# Fitting a minibinder to the strands and loops of a DUF192 protein

This site on a DUF192 domain-containing protein from Spirochaetaceae poses a mixed chemical problem. Hydrophobic side chains lie among charges and exposed backbone groups, so a binder must cover the greasy patches while leaving their polar neighbours with hydrogen-bond partners.

Target sequence: MRVGDHPFRVELAVTVEDRARGLMFREDLAPDQAMLFVFPDSAPRSFWMKDTPLPLSIAFISAAGVILEMYDMEPLSLDPVRSRFPARFALEVNQGRFTELGIAPGDRIELEKLPPALRP

Starting minibinder, 72 residues: MKIRHKESQEDEKYEYEYVIFETDEELSEEEAKRIAMEEAGIGDDDGYEAMVGMWIVRGKYIYTVQVRRKKR

Backbone model:
Amino acid sequence: MRVGDHPFRVELAVTVEDRARGLMFREDLAPDQAMLFVFPDSAPRSFWMKDTPLPLSIAFISAAGVILEMYDMEPLSLDPVRSRFPARFALEVNQGRFTELGIAPGDRIELEKLPPALRP
Amino acid sequence: MKIRHKESQEDEKYEYEYVIFETDEELSEEEAKRIAMEEAGIGDDDGYEAMVGMWIVRGKYIYTVQVRRKKR
């Protein structure tokens, strides 16, 4: 799946349980790997780094597949990172990877690469 | 200034307009709101409120502006 013009190997977190687990206990994530959280609706979201030792960045994504906002998240922090705007998806990558590649708000994920049942 | 994206959304309570744009120079929050409202075709008297986020990516200032209004 491309994020902007850049290919990523994306793991999906779709169920409540998969989203709650996220990348917990993971000790590595390749530079081209990401996790896409798929929600059933657009709403404000909160993410924390409980049991998550990887340094991550998160993008909150609209139902149109557009990045609205991006944040760095501190490893193991229990302080939630909250979206300012309603999000239908969230994308986690290695910390700093968005800016390293020049990915910014306004860039798109490829919604057509999702299973049809998960598309808005 | 370059428009990166424009999008209309709504929920049960609100109508939303998103304008995402980039500039070479940092803007005030009020100036970013004004640009976004103009791009969305929304005047100051239309009862909208705006919220702004800003990011710096490869020397560009990127603004996400949400403009929203309660449904009647």

All structures and binding effects here are computed, and none was measured in an experiment. Each variant is compared with the parent, the best design so far. Mutations are always in the binder, and three-letter names denote target residues unless marked as the binder's.

## The strands facing Pro105 and Ser62

The first variant changes arginine 4 to tryptophan and glycine 53 to phenylalanine. The arginine, on strand 1, forms a salt bridge with Asp107 and a hydrogen bond to the Pro105 backbone, while the glycine, on strand 3, grazes Arg84. The pair is predicted to destabilize the complex greatly. No reliable bound structure emerges, so lost polar bonds and excess bulk are only possible explanations.

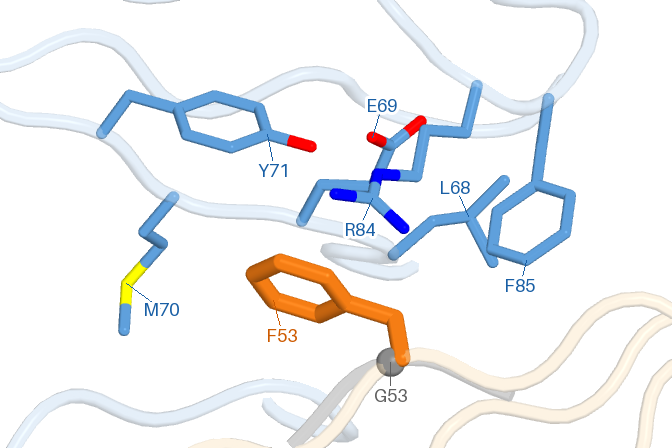
Glycine 53 to phenylalanine near Glu69, Arg84 and Phe85, with the old residue gray, the new one orange and target residues blue. Each close-up shows one of several predicted models, with close polar atoms joined by dashes; some don't hold up in repeat predictions, and the text doesn't count them.

Next come isoleucine 20 to glutamine, tryptophan 55 to phenylalanine and valine 57 to asparagine. The isoleucine, on strand 2, covers Pro105 and Gly106. On strand 3, the tryptophan lies against Glu69, Met70 and Pro105 and bonds to the Met70 backbone, while the valine meets Thr99, Gly102 and Ala104. The modelled interaction gets much weaker. Glutamine bonds to the Ile67 backbone, but phenylalanine cannot supply the Met70 bond and asparagine keeps only Ala104. Reduced hydrophobic cover probably adds to the cost.

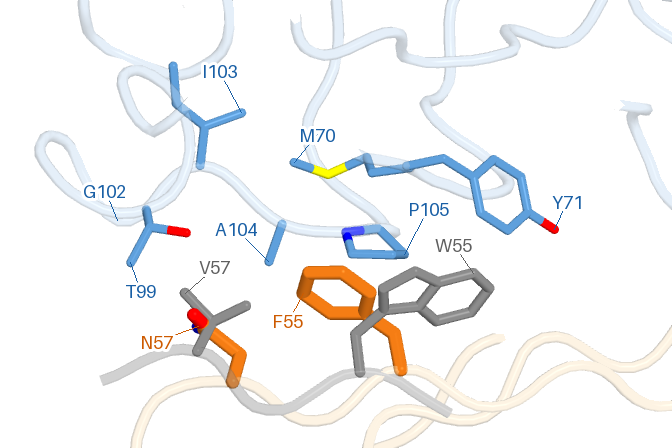
Tryptophan 55 to phenylalanine and valine 57 to asparagine, with Met70, Ala104 and Pro105.

Glutamate 7 to glutamine alters a strand 1 residue that hydrogen-bonds to Ser62. This variant is predicted to bind far more weakly. Glutamine only brushes Ser62 and Ala64, suggesting that the carboxylate holds a bond that the similarly sized amide cannot sustain.

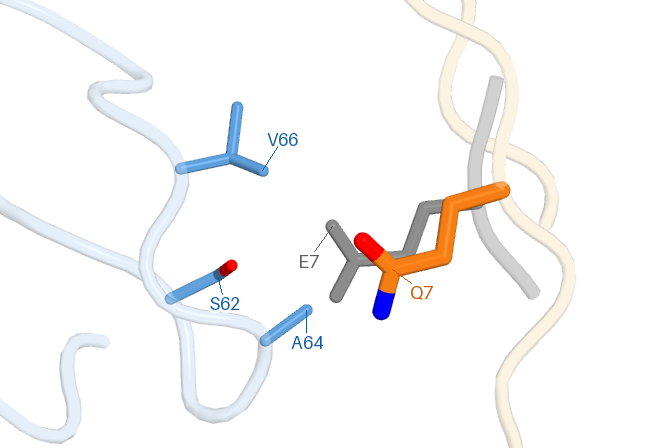
Glutamate 7 to glutamine beside Ser62, Ala64 and Val66.

## Strand 3 and its adjoining loop

Glycine 53 to leucine adds a side chain where there is only a glancing contact with Arg84. The mutation is predicted to stabilize the complex, and it enters the parent. Leucine rests against Glu69, Arg84 and Phe85, and this packing apparently outweighs the loss of a backbone hydrogen bond from binder Val52 to Arg84. Even charged side chains offer hydrocarbon stems to pack against.

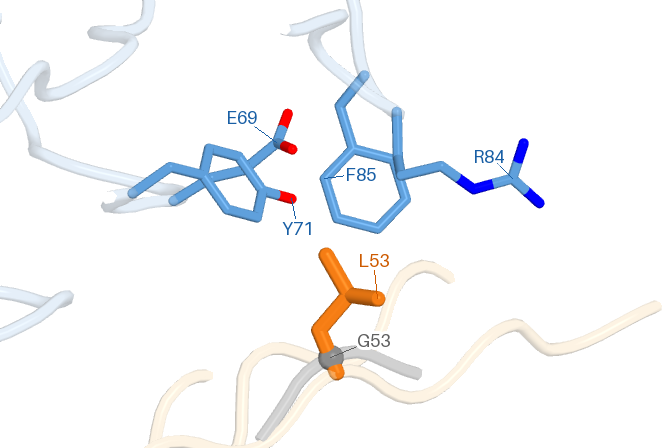
Glycine 53 to leucine among Glu69, Tyr71, Arg84 and Phe85.

The following variant combines glutamate 7 to arginine, leucine 53 to isoleucine and arginine 58 to aspartate. The glutamate holds Ser62 and the leucine covers its new patch, while the loop arginine bonds to the Glu100 backbone and touches Leu101 and Gly102. Predicted binding is far worse. Isoleucine keeps leucine's partners, but the new arginine approaches Arg108, aspartate disengages, and binder Trp55 loses its Met70 bond. Charge repulsion and missing hydrogen bonds are plausible causes.

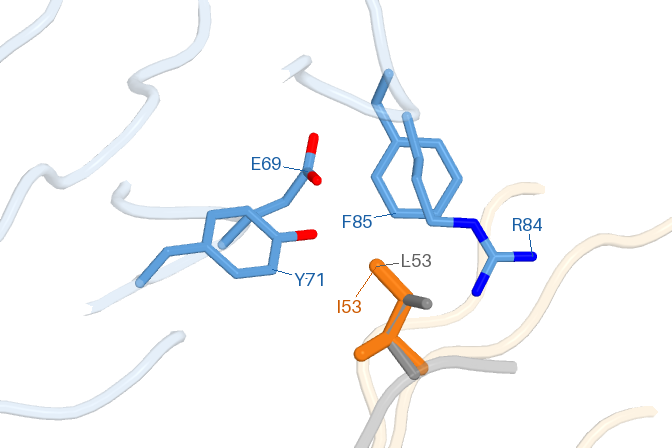
Leucine 53 to isoleucine, with Glu69, Arg84 and Phe85.

Tyrosine 18 to asparagine, tryptophan 55 to tyrosine and arginine 58 to isoleucine alter, respectively, strand 2's cover over Leu68 and Phe85, the ring bonded to Met70, and the loop's link to Glu100. Together they are predicted to weaken binding. The new tyrosine preserves tryptophan's contacts, hydrogen bond included, so the cost more likely comes from asparagine releasing Leu68 and isoleucine finding no lasting partner.

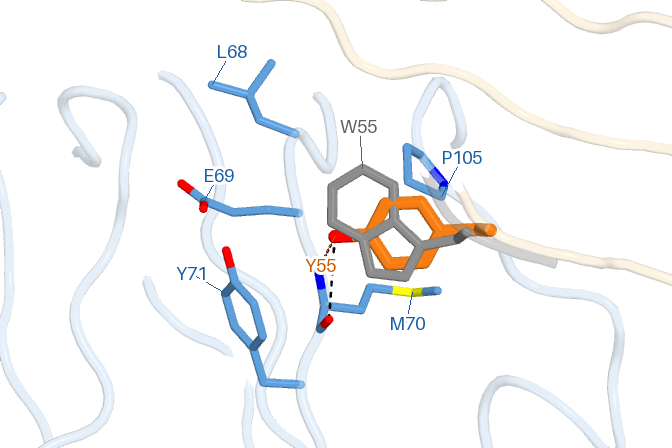
Tryptophan 55 to tyrosine beside Glu69, Met70 and Pro105.

Valine 57 to isoleucine is paired with valine 67 to phenylalanine. The former valine touches Thr99, Gly102 and Ala104, whereas the latter, on strand 4, has no persistent target contact. The modelled interaction gets stronger, and both mutations carry forward. Isoleucine retains Gly102 and Ala104, phenylalanine stays off the target, and binder Tyr16 gains Pro86. These contacts do not clearly explain the gain or show which mutation supplies it.

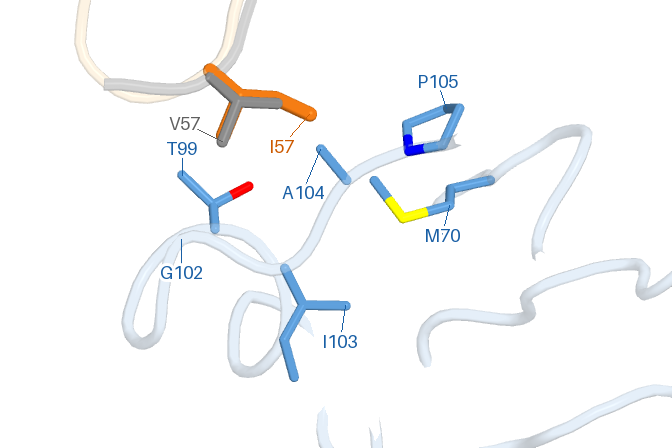
Valine 57 to isoleucine near Thr99, Gly102 and Ala104.

## The sheet between Phe85 and Asp107

Threonine 64 to methionine replaces a strand 4 residue that bonds to the Leu68 backbone and sits against Leu68 and Phe85. The complex is predicted to be much less stable. Methionine still touches both but loses the hydrogen bond, and neighbouring packing loosens. A small hydroxyl side chain seems to suit this spot.

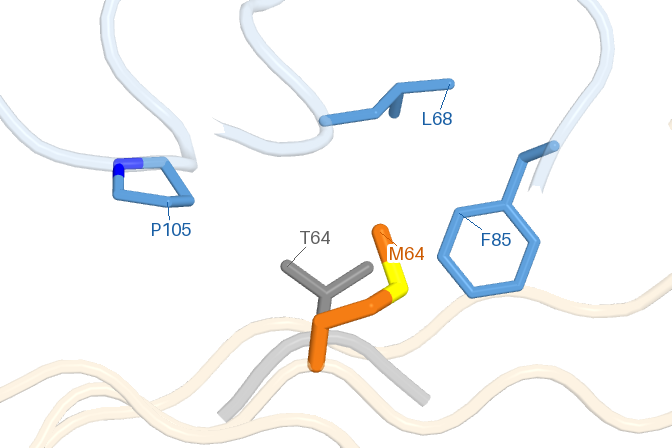
Threonine 64 to methionine, with Leu68, Phe85 and Pro105.

Another variant takes arginine 4 to phenylalanine, leucine 53 to glutamine and isoleucine 57 to tyrosine. The parent residues engage Pro105 and Asp107, the Phe85 patch, and Gly102 and Ala104, respectively. It is predicted to bind far worse. Its placement on the target is uncertain, leaving no dependable contacts to explain why.

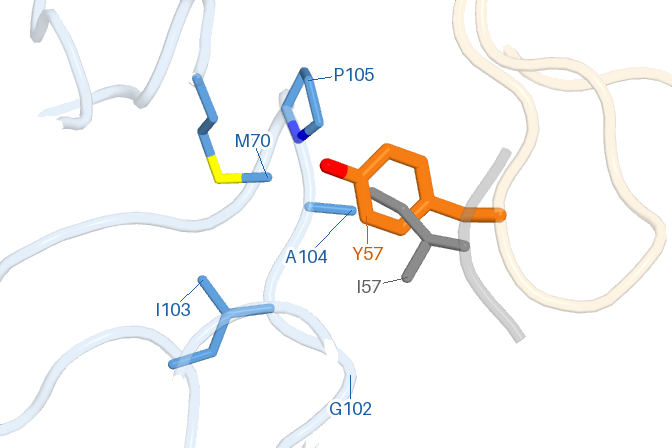
Isoleucine 57 to tyrosine near Gly102, Ala104 and Pro105.

Arginine 4 to alanine shortens the partner of Asp107, while isoleucine 62 to methionine changes a strand 4 residue resting on Pro105. Here the modelled interaction weakens. Methionine reaches both Ala104 and Pro105, but alanine holds nothing, so the missing salt bridge and backbone bond probably dominate.

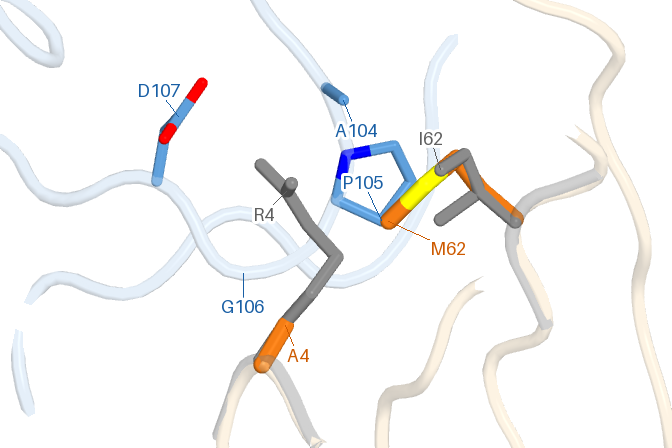
Isoleucine 62 to methionine and arginine 4 to alanine, with Ala104, Pro105 and Asp107.

Methionine 51 to glutamate, leucine 53 to valine and arginine 58 to glycine come together. The methionine and leucine share Arg84 and Phe85, and the arginine holds the Glu100 backbone. This combination is predicted to bind more weakly. Glutamate adds a salt bridge to Arg84, apparently too little to offset valine losing Glu69 and glycine giving up the loop's contacts.

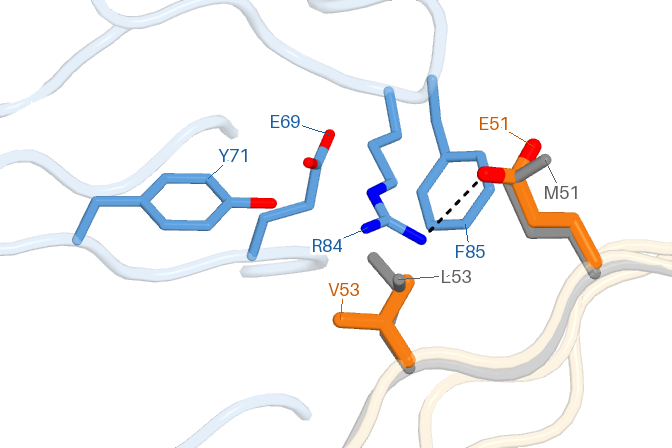
Leucine 53 to valine and methionine 51 to glutamate beside Glu69, Arg84 and Phe85.

## The polar rim and the central sheet

Arginine 4 to leucine, glutamate 7 to tyrosine and methionine 51 to asparagine replace partners of Asp107, Ser62 and the Arg84–Phe85 pair, respectively. A large destabilization is predicted. Asparagine keeps its packing and bonds to Arg84, but leucine merely skims Pro105, and tyrosine lies on Ser62 and Ala64 without a hydrogen bond. Packing seems a poor substitute for these strand 1 bonds.

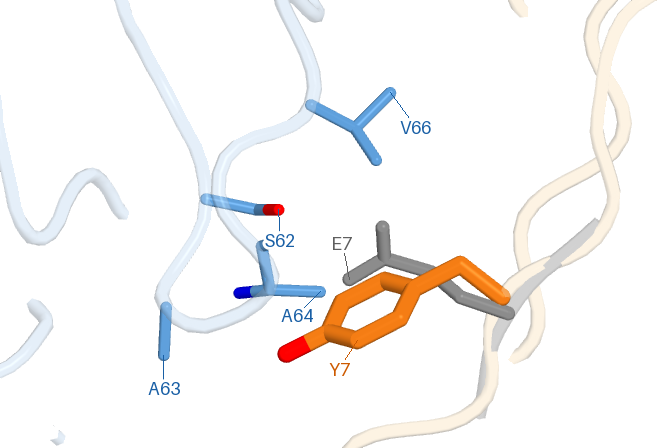
Glutamate 7 to tyrosine near Ser62, Ala64 and Val66.

Histidine 5 to methionine accompanies tryptophan 55 to aspartate. In this parent, the strand 1 histidine touches Val66, while the tryptophan covers Glu69 and Pro105 and bonds to Met70. The modelled interaction weakens sharply. Methionine adds Gly106, but aspartate scarcely reaches Met70 and Pro105. Trading a large ring for a negative charge near Glu69 is the likelier cause.

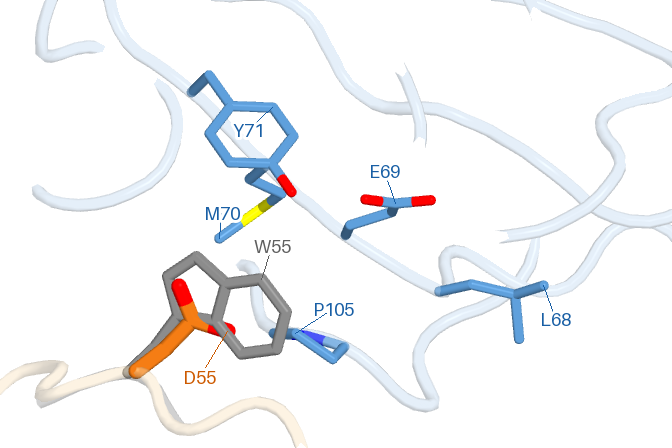
Tryptophan 55 to aspartate, with Glu69, Met70 and Pro105.

The next mutations are histidine 5 to asparagine, methionine 51 to threonine and arginine 58 to glutamine. The old residues meet Val66, the Arg84–Phe85 pair, and Glu100 through Gly102. The variant is predicted to bind more tightly and becomes the parent. Asparagine bonds to Arg108 and the Gly106 backbone, threonine preserves the packing, and glutamine bonds to the backbones of Thr99 and Glu100. The added hydrogen bonds may explain the gain, though no mutation is tested alone.

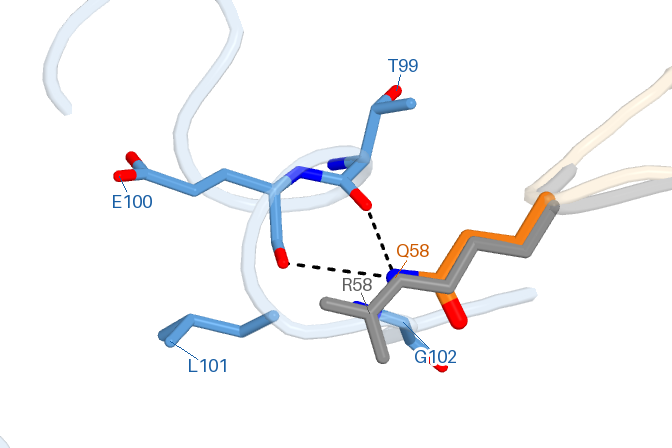
Arginine 58 to glutamine beside Thr99, Glu100, Leu101 and Gly102.

Leucine 53 to tyrosine, tryptophan 55 to asparagine and threonine 64 to phenylalanine change the packing around Phe85 and the residues bonded to the Met70 and Leu68 backbones. Binding is predicted to be much worse. No trustworthy arrangement of the complex results, although crowding and lost hydrogen bonds are reasonable suspects.

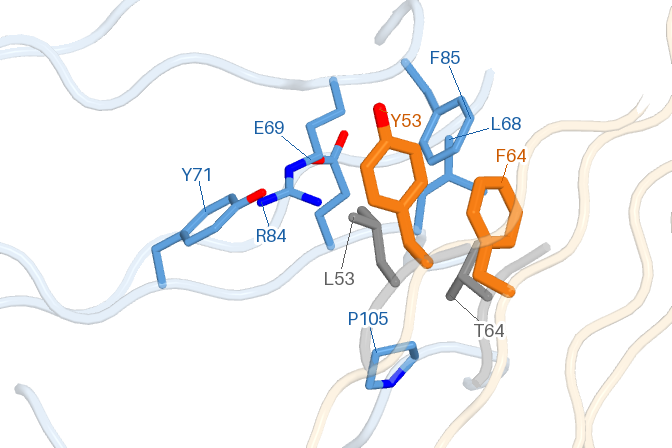
Leucine 53 to tyrosine and threonine 64 to phenylalanine, with Leu68, Arg84 and Phe85.

Tyrosine 18 to arginine replaces the ring over Leu68 and Phe85. Predicted binding is essentially unchanged, and the parent stays. Arginine keeps Leu68, which binder Ile20 now also touches, perhaps offsetting the loss of Phe85 and some strand 1 contacts.

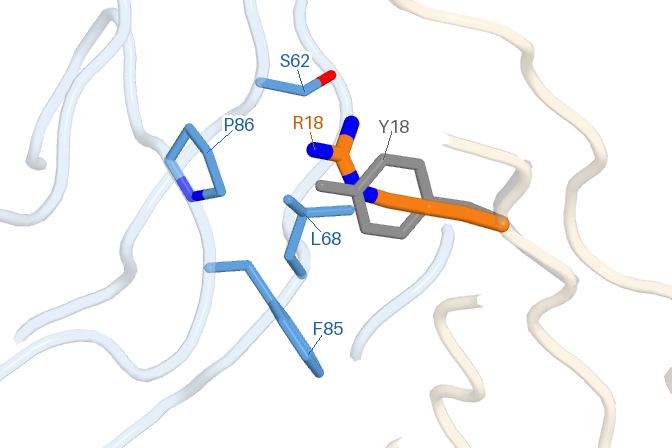
Tyrosine 18 to arginine near Leu68, Phe85 and Pro86.

Leucine 53 to threonine and glutamine 58 to tryptophan alter the cover over Glu69, Arg84 and Phe85 and the bonds to Thr99 and Glu100. The pair is predicted to destabilize the complex. Threonine loses Glu69, while tryptophan gains Leu101 but drops the Glu100 bond. Either loss could contribute.

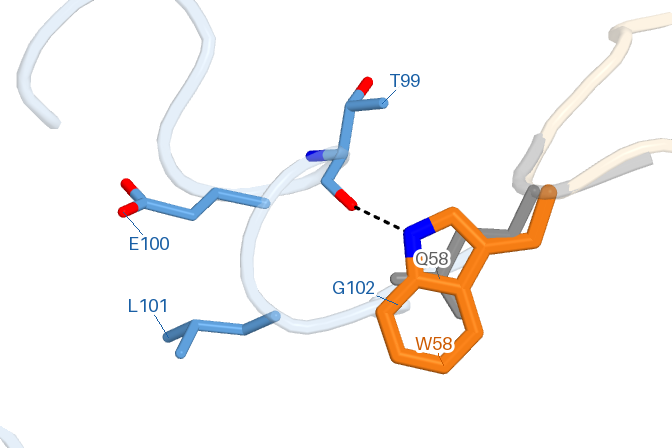
Glutamine 58 to tryptophan, with Thr99, Glu100, Leu101 and Gly102.

## The whole interface

The best design carries binder Asn5, Thr51, Leu53, Ile57, Gln58 and Phe67, and is predicted to bind far better than the start, with a confidently modelled interface.

Final sequence: MKIRNKESQEDEKYEYEYVIFETDEELSEEEAKRIAMEEAGIGDDDGYEATVLMWIIQGKYIYTVQFRRKKR

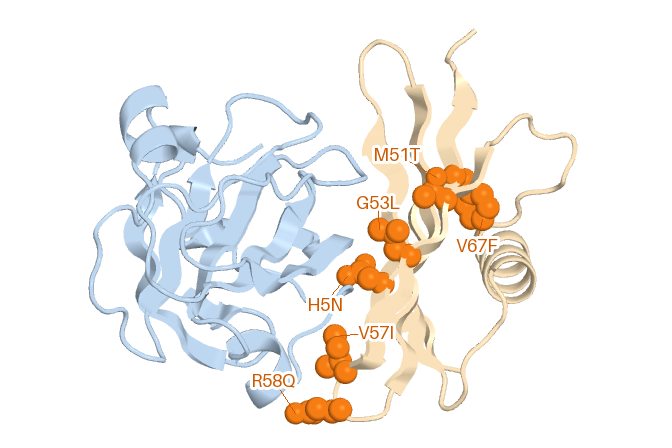
The final complex, with the target pale blue, the binder pale orange and side chains that differ from the start as orange spheres.

The predictions favor a packed centre secured by hydrogen bonds to the target's backbone. Binder position 53 suits leucine, which spans Glu69, Arg84 and Phe85, and position 64 suits a small hydroxyl side chain. Position 55 appears to need an aromatic hydrogen-bond donor, with aliphatic residues nearby at 20, 57 and 62. Position 18 accepts either tyrosine or arginine.

At the rim, they favor binder Glu7 facing Ser62, binder Arg4 facing Asp107, and neutral amides at binder positions 5 and 58. Single mutations support the preferences at 7, 53 and 64, while the others rest on combinations. The predictions argue against exchanging these polar bonds for bulk, putting a small polar residue at 55, or bringing a positive charge close to the target's Arg108.